Client: My target is (d)CMP kinase from Polaromonas sp. The site is an exposed strand edge and the helix beside it.

Target sequence: MSASSRIAVDGKVGSGKSTLSQELSCSLGVAVIHLDDFVASDLRAYIPNLNAAKLARAVARAANGWVLEGLCVLQALEAIEMEADALVYVKRMSQGCWSDEDELVPHVPLEEHLAELQARSEMFGESESLWLAEEIIRYHSAYRPHEKATIAYLR

Starting minibinder, 69 residues: MSKIKLELKLGDSTIQVNLTKKQAKKPNIIKIIQEIADVLMNYKGGPKSEEDYEKVVKFKKELKKKLKQ

In silico complex, binder last:
Amino acid sequence: MSASSRIAVDGKVGSGKSTLSQELSCSLGVAVIHLDDFVASDLRAYIPNLNAAKLARAVARAANGWVLEGLCVLQALEAIEMEADALVYVKRMSQGCWSDEDELVPHVPLEEHLAELQARSEMFGESESLWLAEEIIRYHSAYRPHEKATIAYLR
Amino acid sequence: MSKIKLELKLGDSTIQVNLTKKQAKKPNIIKIIQEIADVLMNYKGGPKSEEDYEKVVKFKKELKKKLKQ
Repeated sequence: MSASSRIAVDGKVGSGKSTLSQELSCSLGVAVIHLDDFVASDLRAYIPNLNAAKLARAVARAANGWVLEGLCVLQALEAIEMEADALVYVKRMSQGCWSDEDELVPHVPLEEHLAELQARSEMFGESESLWLAEEIIRYHSAYRPHEKATIAYLR
Repeated sequence: MSKIKLELKLGDSTIQVNLTKKQAKKPNIIKIIQEIADVLMNYKGGPKSEEDYEKVVKFKKELKKKLKQ
């Protein structure tokens, strides 16, 4: 009678999405799936190193639904040809504003924004984490998870 | 883009619901949103006051009203 509950949870690293997803999993009685468990961590790319077959099997085994949390979750779902019933986007707030907005949703064209980020990184010698920031920014530009979210959780 | 909007504020946290009519007709969407509201009630020790509890009850009623057309 009831449809399964399939929930994607997206947000910046450190937003609290993993803890929220665990609580949702418990409340709804569905499995929580952490996208990080399906991505090789030492290859300096996130979605390109996703084990889509393994993720697809984990999703398929969760017959009554799931909570899938991680970075770039819409892109991961696309890779396994799945859609969620709801997308939750977790925003870190400071003084009434979304803390990560300027980084993730630039007011200049994407490639100008990324070039500025790269230039600052080279100037200060901070290139080691740049690959993930660039991937997340490109993901927000292409997939617009913050606009597509059925639910925004502001914390 | 969005045709159906609701908001629930509990303490320092807020849920903003933004649904198109197509999204609002997905099976189980009411249940999912209500469960998220319940998680918010309990996430940092649950409701602080009777007023907070009443906010959640009102939010759930408005959600059903708006989504059932």

Consultant: None of these binders has been made or assayed, so every structure and binding effect is a prediction. In the starting model, the binder's second strand pairs with the target's edge strand, while its second helix lies between that strand and the target helix.

Client: The first design is Q16→E. On the binder's second strand, Q16 shares backbone hydrogen bonding with target A152 and rests against target L154. What happens?

Consultant: Predicted affinity stays about the same, so the starting design remains the current lead. Glutamate keeps these contacts, probably because it has glutamine's shape and the pairing runs through the backbone.

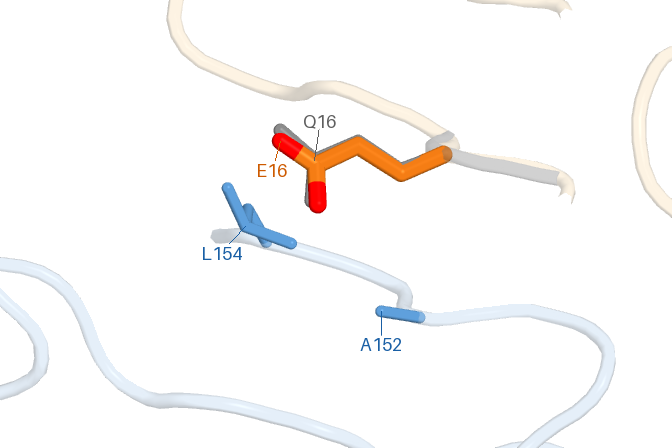
Q16→E beside target A152 and L154, with the old side chain gray, the new one orange and target residues blue. Each close-up shows one of several predicted models, with close polar atoms joined by dashes; a bond that most other predictions lack is treated as absent in the text.

Client: What about I29→T, in the binder's second helix? I29 only grazes target D85 and A86.

Consultant: Predicted affinity rises, and this becomes the current lead. T29 itself just brushes D85. Elsewhere, binder S13 gains a hydrogen bond to target Y153, binder I15 settles against that ring, and binder N28 bonds to the backbone of target S4, while binder K26 loses its bond to the backbone of target A84. A smaller, polar residue may suit the neighborhood of an aspartate and let the binder settle differently.

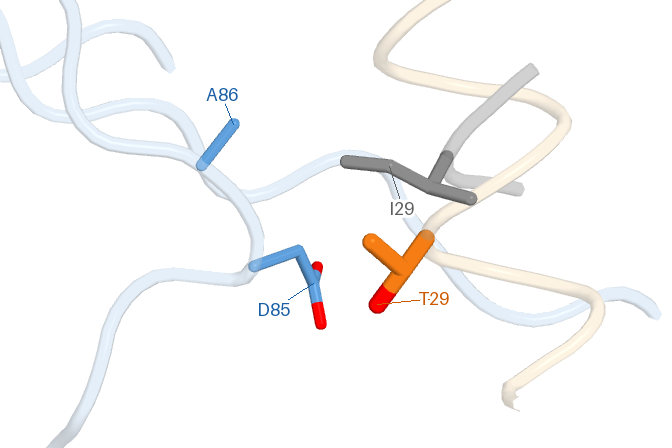
I29→T near target D85 and A86.

Client: Next is I32→F+E35→K, in the same helix. I32 touches target S5, I7 and D85, and E35 lies against target L28.

Consultant: That is a poorer predicted binder, so neither substitution is kept. The new residues retain those contacts, and F32 also reaches target A86. However, binder I36 leaves target V88, and binder N28 and Y43 lose hydrogen bonds to the target backbone at S4 and L20. The bulky ring may displace the helix, but its effect cannot be separated from the charge reversal.

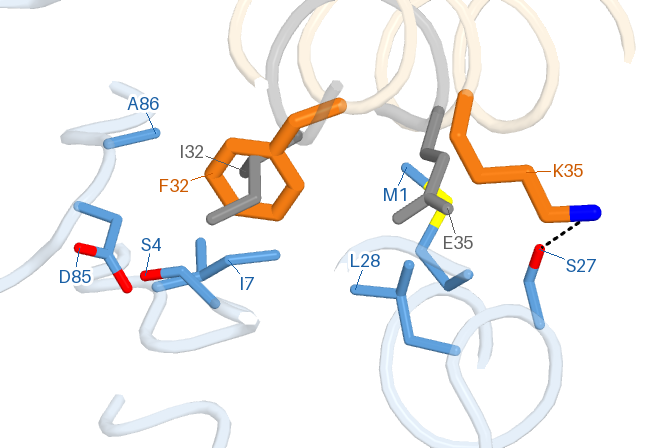
I32→F+E35→K among target residues including I7, L28, D85 and A86.

Client: How does N18→D fare? N18, on the binder's second strand, pairs with the backbone of target T150.

Consultant: Predicted affinity hardly moves, and the current lead stands. D18 keeps the pairing, which needs no particular side-chain group. Farther away, binder Y43 loses touch with target T19 at no evident cost.

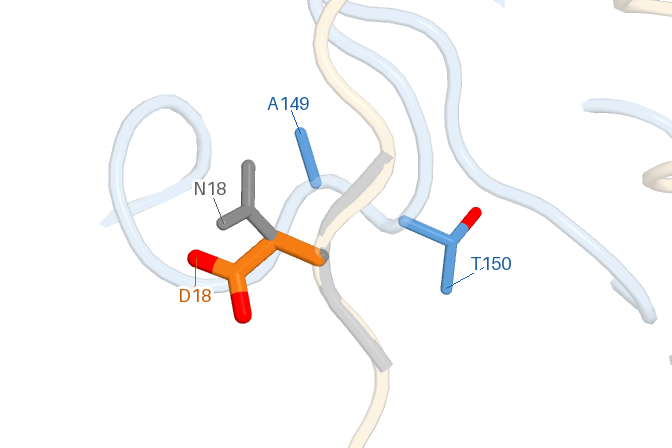
N18→D beside target A149 and T150.

Client: And I32→S+K44→M? I32 sits against target S5, I7 and D85, while K44, farther along the second helix, is close to target R155.

Consultant: Predicted affinity increases, making I29→T+I32→S+K44→M the current lead. S32 hydrogen-bonds to target S5, and M44 lies against target Y153. Binder N28 now touches target D85, binder I33 meets target T150, and binder K31 bonds to the backbone of target A3, although the contacts that binder S13, I15 and N28 gained with I29→T disappear.

Serine plausibly suits this polar patch, while methionine removes a positive charge near an arginine and offers the tyrosine a nonpolar surface. Since they arrive together, either or both could be responsible.

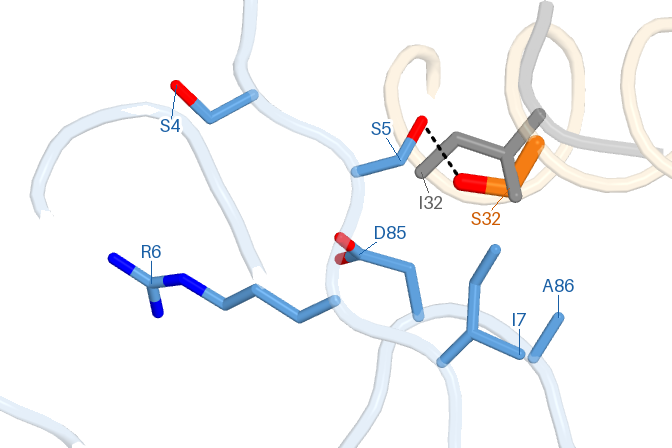
I32→S with target residues including S5, I7 and D85.

Client: What does Q16→E+I33→V do? Q16 contacts target A152 and L154, and I33, in the second helix, touches target T150 and I151.

Consultant: It leaves predicted affinity about level and is not adopted. E16 behaves as before. The shorter V33 gives up T150 but holds I151, suggesting that the extra reach matters little.

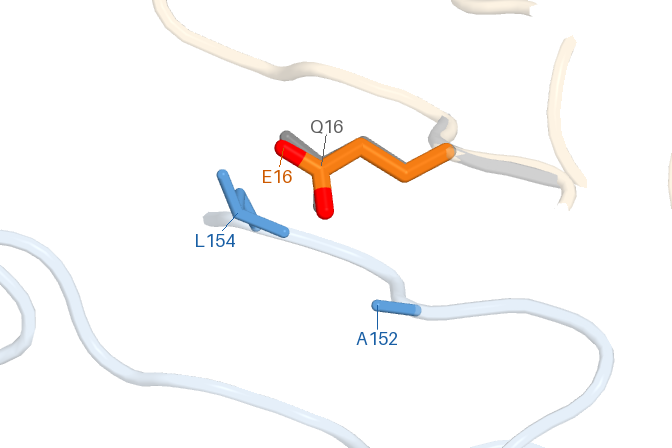
Q16→E next to target A152 and L154.

Client: Then Q16→E+Y43→P. Q16 has those same partners, and Y43, in the second helix, nestles among target T19, L20, E23 and Y153.

Consultant: Predicted affinity falls, and the pair is dropped. E16 keeps its contacts, but P43 only skims E23. Binder M44 shifts from target Y153 to E23, and binder I33 and I36 lose target T150 and V88, respectively. Proline is the likelier cause, given how little Q16→E has mattered so far.

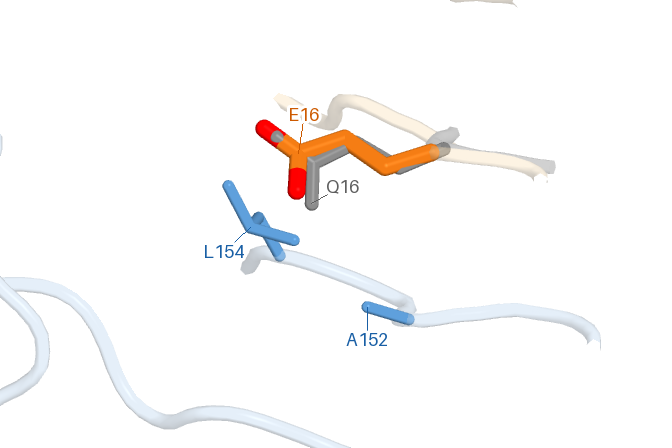
Q16→E with target A152 and L154.

Client: What if N18→D is made in the current lead, where N18 still pairs with target T150?

Consultant: There is no real change in predicted affinity, so N18 stays. Aspartate preserves the backbone pairing, and its charge seems tolerated.

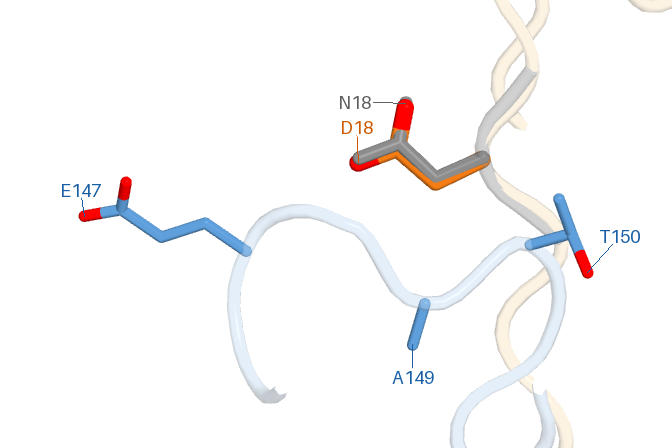
N18→D near target E147, A149 and T150.

Client: And Y43→P alone, replacing the ring that meets target T19, L20, E23 and Y153?

Consultant: This design is a poorer predicted binder and is set aside. P43 has no lasting contact with the target. Binder V39 loses target S27 and L28, and binder M44 loses target Y153, although binder I15 gains it. Here the substitution is isolated. Removing the broad aromatic surface probably loosens this end of the interface, and proline, which lacks a backbone amide hydrogen, may also disturb the helix.

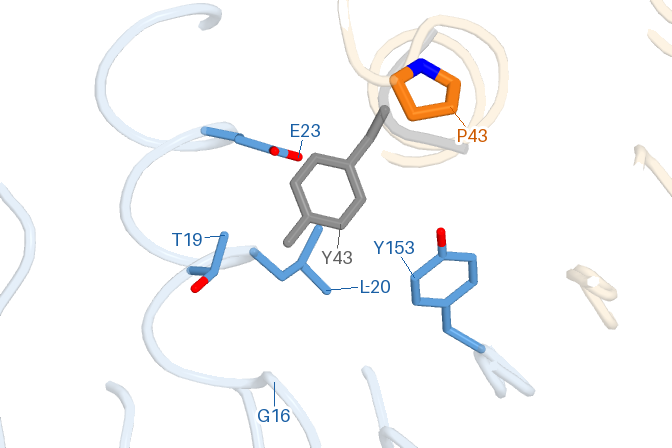
Y43→P with target G16, T19, L20, E23 and Y153.

Client: How about I33→V+L40→I, both in the second helix? I33 touches target T150 and I151, and L40 touches target L20 and Y153.

Consultant: Predicted affinity is much the same, and neither is carried forward. V33 again holds only I151, while I40 keeps leucine's partners. These positions appear to accept similar aliphatic side chains.

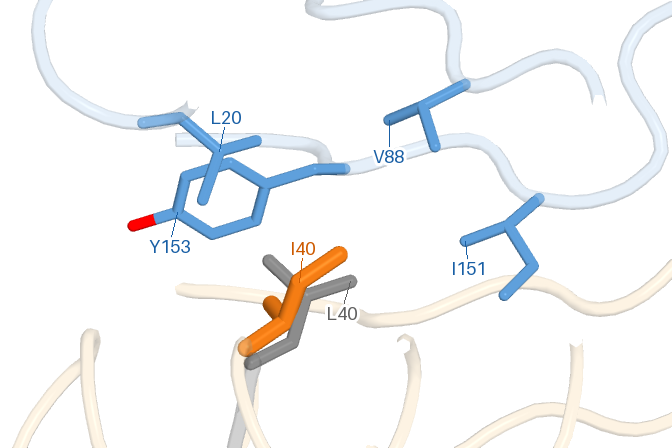
L40→I among target L20, V88, I151 and Y153.

Client: Next comes N18→D+E54→K. N18 pairs with target T150, and E54, in the binder's third helix, has no regular target partner.

Consultant: The design about matches the current lead in predicted affinity and does not replace it. D18 keeps the pairing. K54 also stays off the target, which probably explains why reversing its charge does so little.

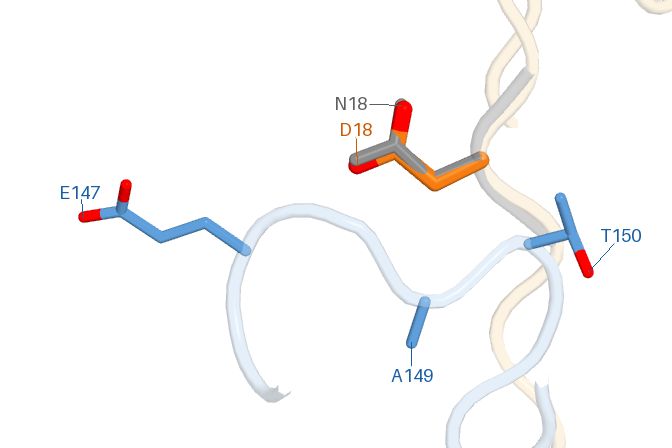
N18→D alongside target E147, A149 and T150.

Client: What of L6→M+E54→K? L6 is on the binder's first strand and, like E54, makes no sustained target contact.

Consultant: Predicted affinity holds steady, and the current lead is retained. Neither new side chain engages the target, so the interface presumably feels little difference.

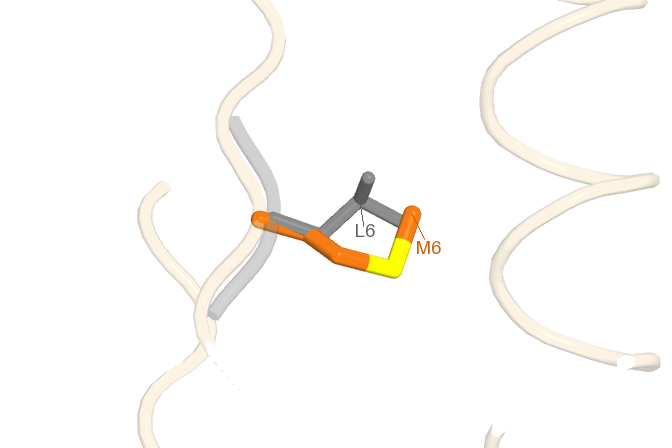
L6→M, with no target residue near enough to draw.

Client: And N28→I+V39→N, in the second helix? N28 touches target A3 and D85, while V39 lies against target L24, S27 and L28.

Consultant: Predicted affinity decreases, so both are discarded. I28 keeps the same partners. N39 still touches L24 and forms a hydrogen bond to S27, but loses target L28, and binder I36 loses target L24. A polar amide may fit badly between leucines, and isoleucine may be unwelcome beside D85. The pair leaves the cause open, but shows that a new hydrogen bond need not raise predicted affinity.

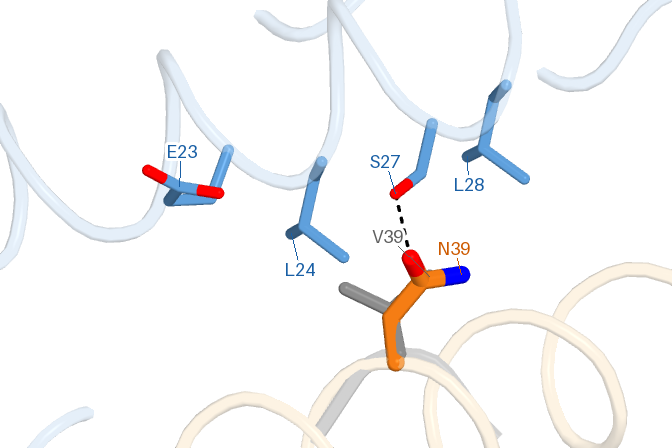
V39→N facing target E23, L24, S27 and L28.

Client: What happens with S13→I+Y43→G? S13, on the second strand, lightly brushes target Y153, L154 and R155. Y43 sits against target T19, L20, E23 and Y153.

Consultant: The result is a poorer predicted binder, and it is not kept. I13 makes firmer contact with Y153 and R155, but G43 has no stable hold on the target. As with proline, binder V39 loses target S27 and L28, and binder M44 loses target Y153. That shared pattern points to the missing ring, though S13→I is not assessed alone.

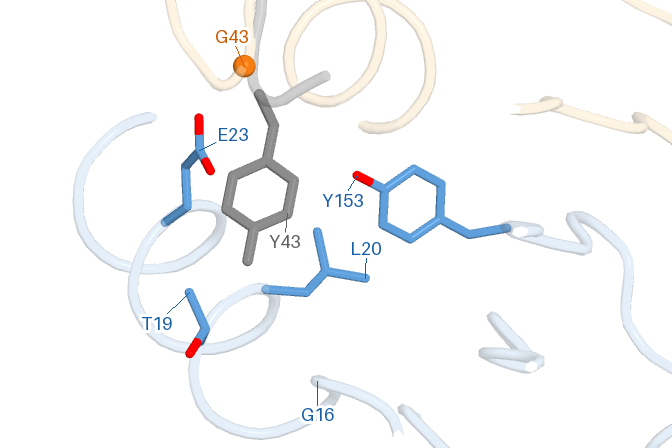
Y43→G with target G16, T19, L20, E23 and Y153.

Client: What does Q16→E do by itself in the current lead? Q16 still meets target A152 and L154.

Consultant: Predicted affinity is essentially unchanged, so glutamine stays. E16 makes the same contacts, and the target seems indifferent to amide or acid here.

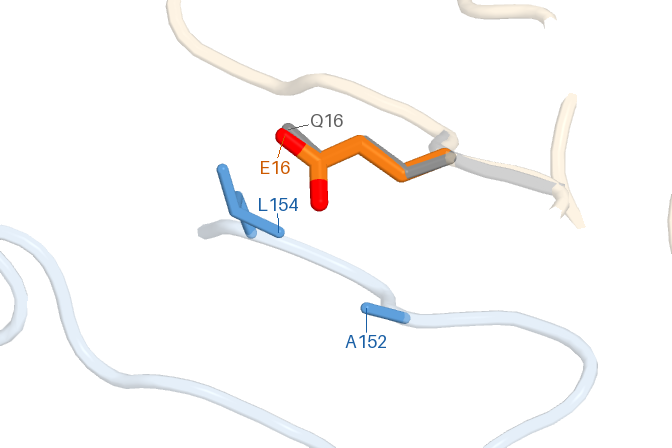
Q16→E against target A152 and L154.

Client: How about M1→S? M1 is at the binder's amino terminus, without a persistent target contact.

Consultant: It makes no appreciable difference to predicted affinity and is left out. Serine does not engage the target either, the likely reason.

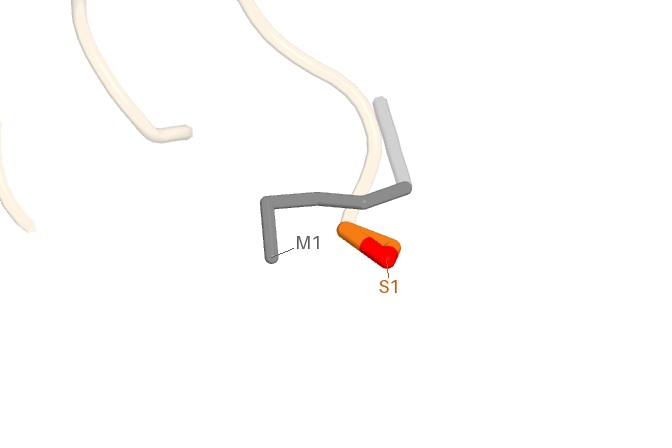
M1→S, with no target residue within drawing range.

Client: Then K31→R+A37→S, in the second helix. K31 hydrogen-bonds to the backbone of target A3, and A37 just reaches target I151.

Consultant: Predicted affinity is comparable, so the current lead carries on. R31 rests against A3 and bonds to the backbone of target S4 instead, while S37 remains at the fringe of I151. This looks like an even trade.

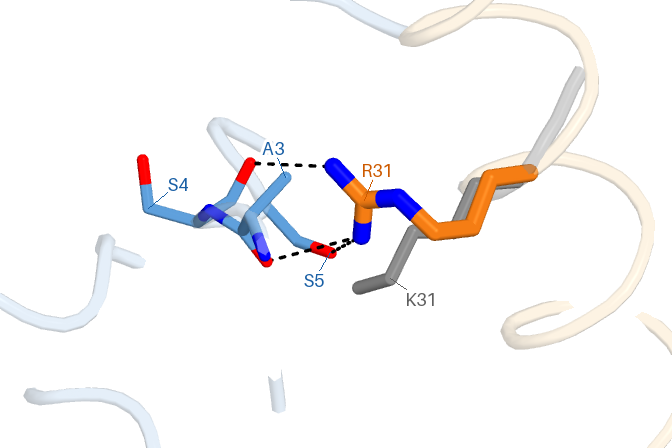
K31→R near target A3, S4 and S5.

Client: And E35→D? In that helix, E35 hydrogen-bonds to target S5 and leans on target L28.

Consultant: Predicted affinity remains about where it is, and E35 is retained. The shorter D35 keeps L28 but loses S5, and binder K31 loses its bond to target A3. Those hydrogen bonds apparently contribute little, perhaps because water can replace them.

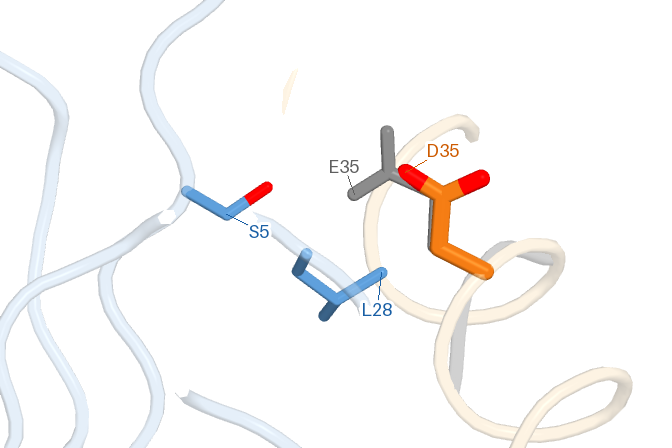
E35→D with target S5 and L28.

Client: Which design is best overall?

Consultant: The one carrying I29→T+I32→S+K44→M. It is a far better predicted binder than the start, and its interface is modelled with confidence.

Final sequence: MSKIKLELKLGDSTIQVNLTKKQAKKPNTIKSIQEIADVLMNYMGGPKSEEDYEKVVKFKKELKKKLKQ

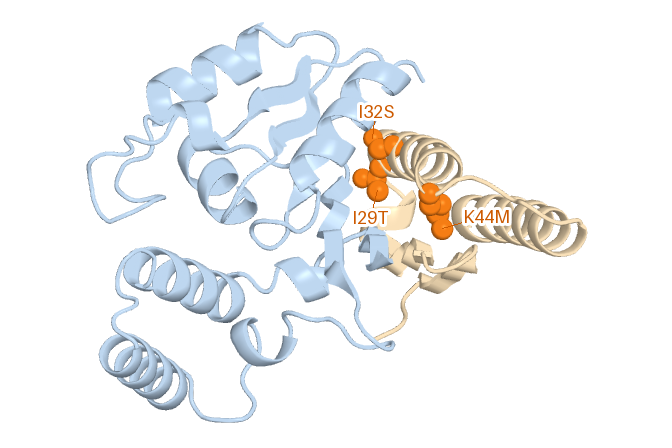
The whole final complex, with the target pale blue, the binder pale orange and side chains that differ from the start as orange spheres.

Client: So what does this target want from a binder?

Consultant: The predictions favor a paired strand beside a helix with a nonpolar face. Binder T14, Q16 and N18 pair with target L154, A152 and T150 through the backbone, and acidic side chains at 16 and 18 are tolerated without benefit. On the helix, binder I33, I36, V39 and L40 cover a surface that includes target L20, L24, L28, I151 and Y153. Binder Y43 has the clearest support as an anchor, so keep its aromatic ring.

They also favor small polar residues near target S5 and D85. In the final model, binder T29 bonds to the backbone of D85, and binder S32 to S5. At binder position 44, near target Y153 and R155, the best design has uncharged methionine, though S32 and M44 are supported only as a pair.

Avoid proline or glycine at binder position 43. Be wary of bulk at 32 combined with lysine at 35, and of isoleucine at 28 combined with a polar residue at 39. The substitutions away from the interface, at 1, 6 and 54, offer no predicted gain.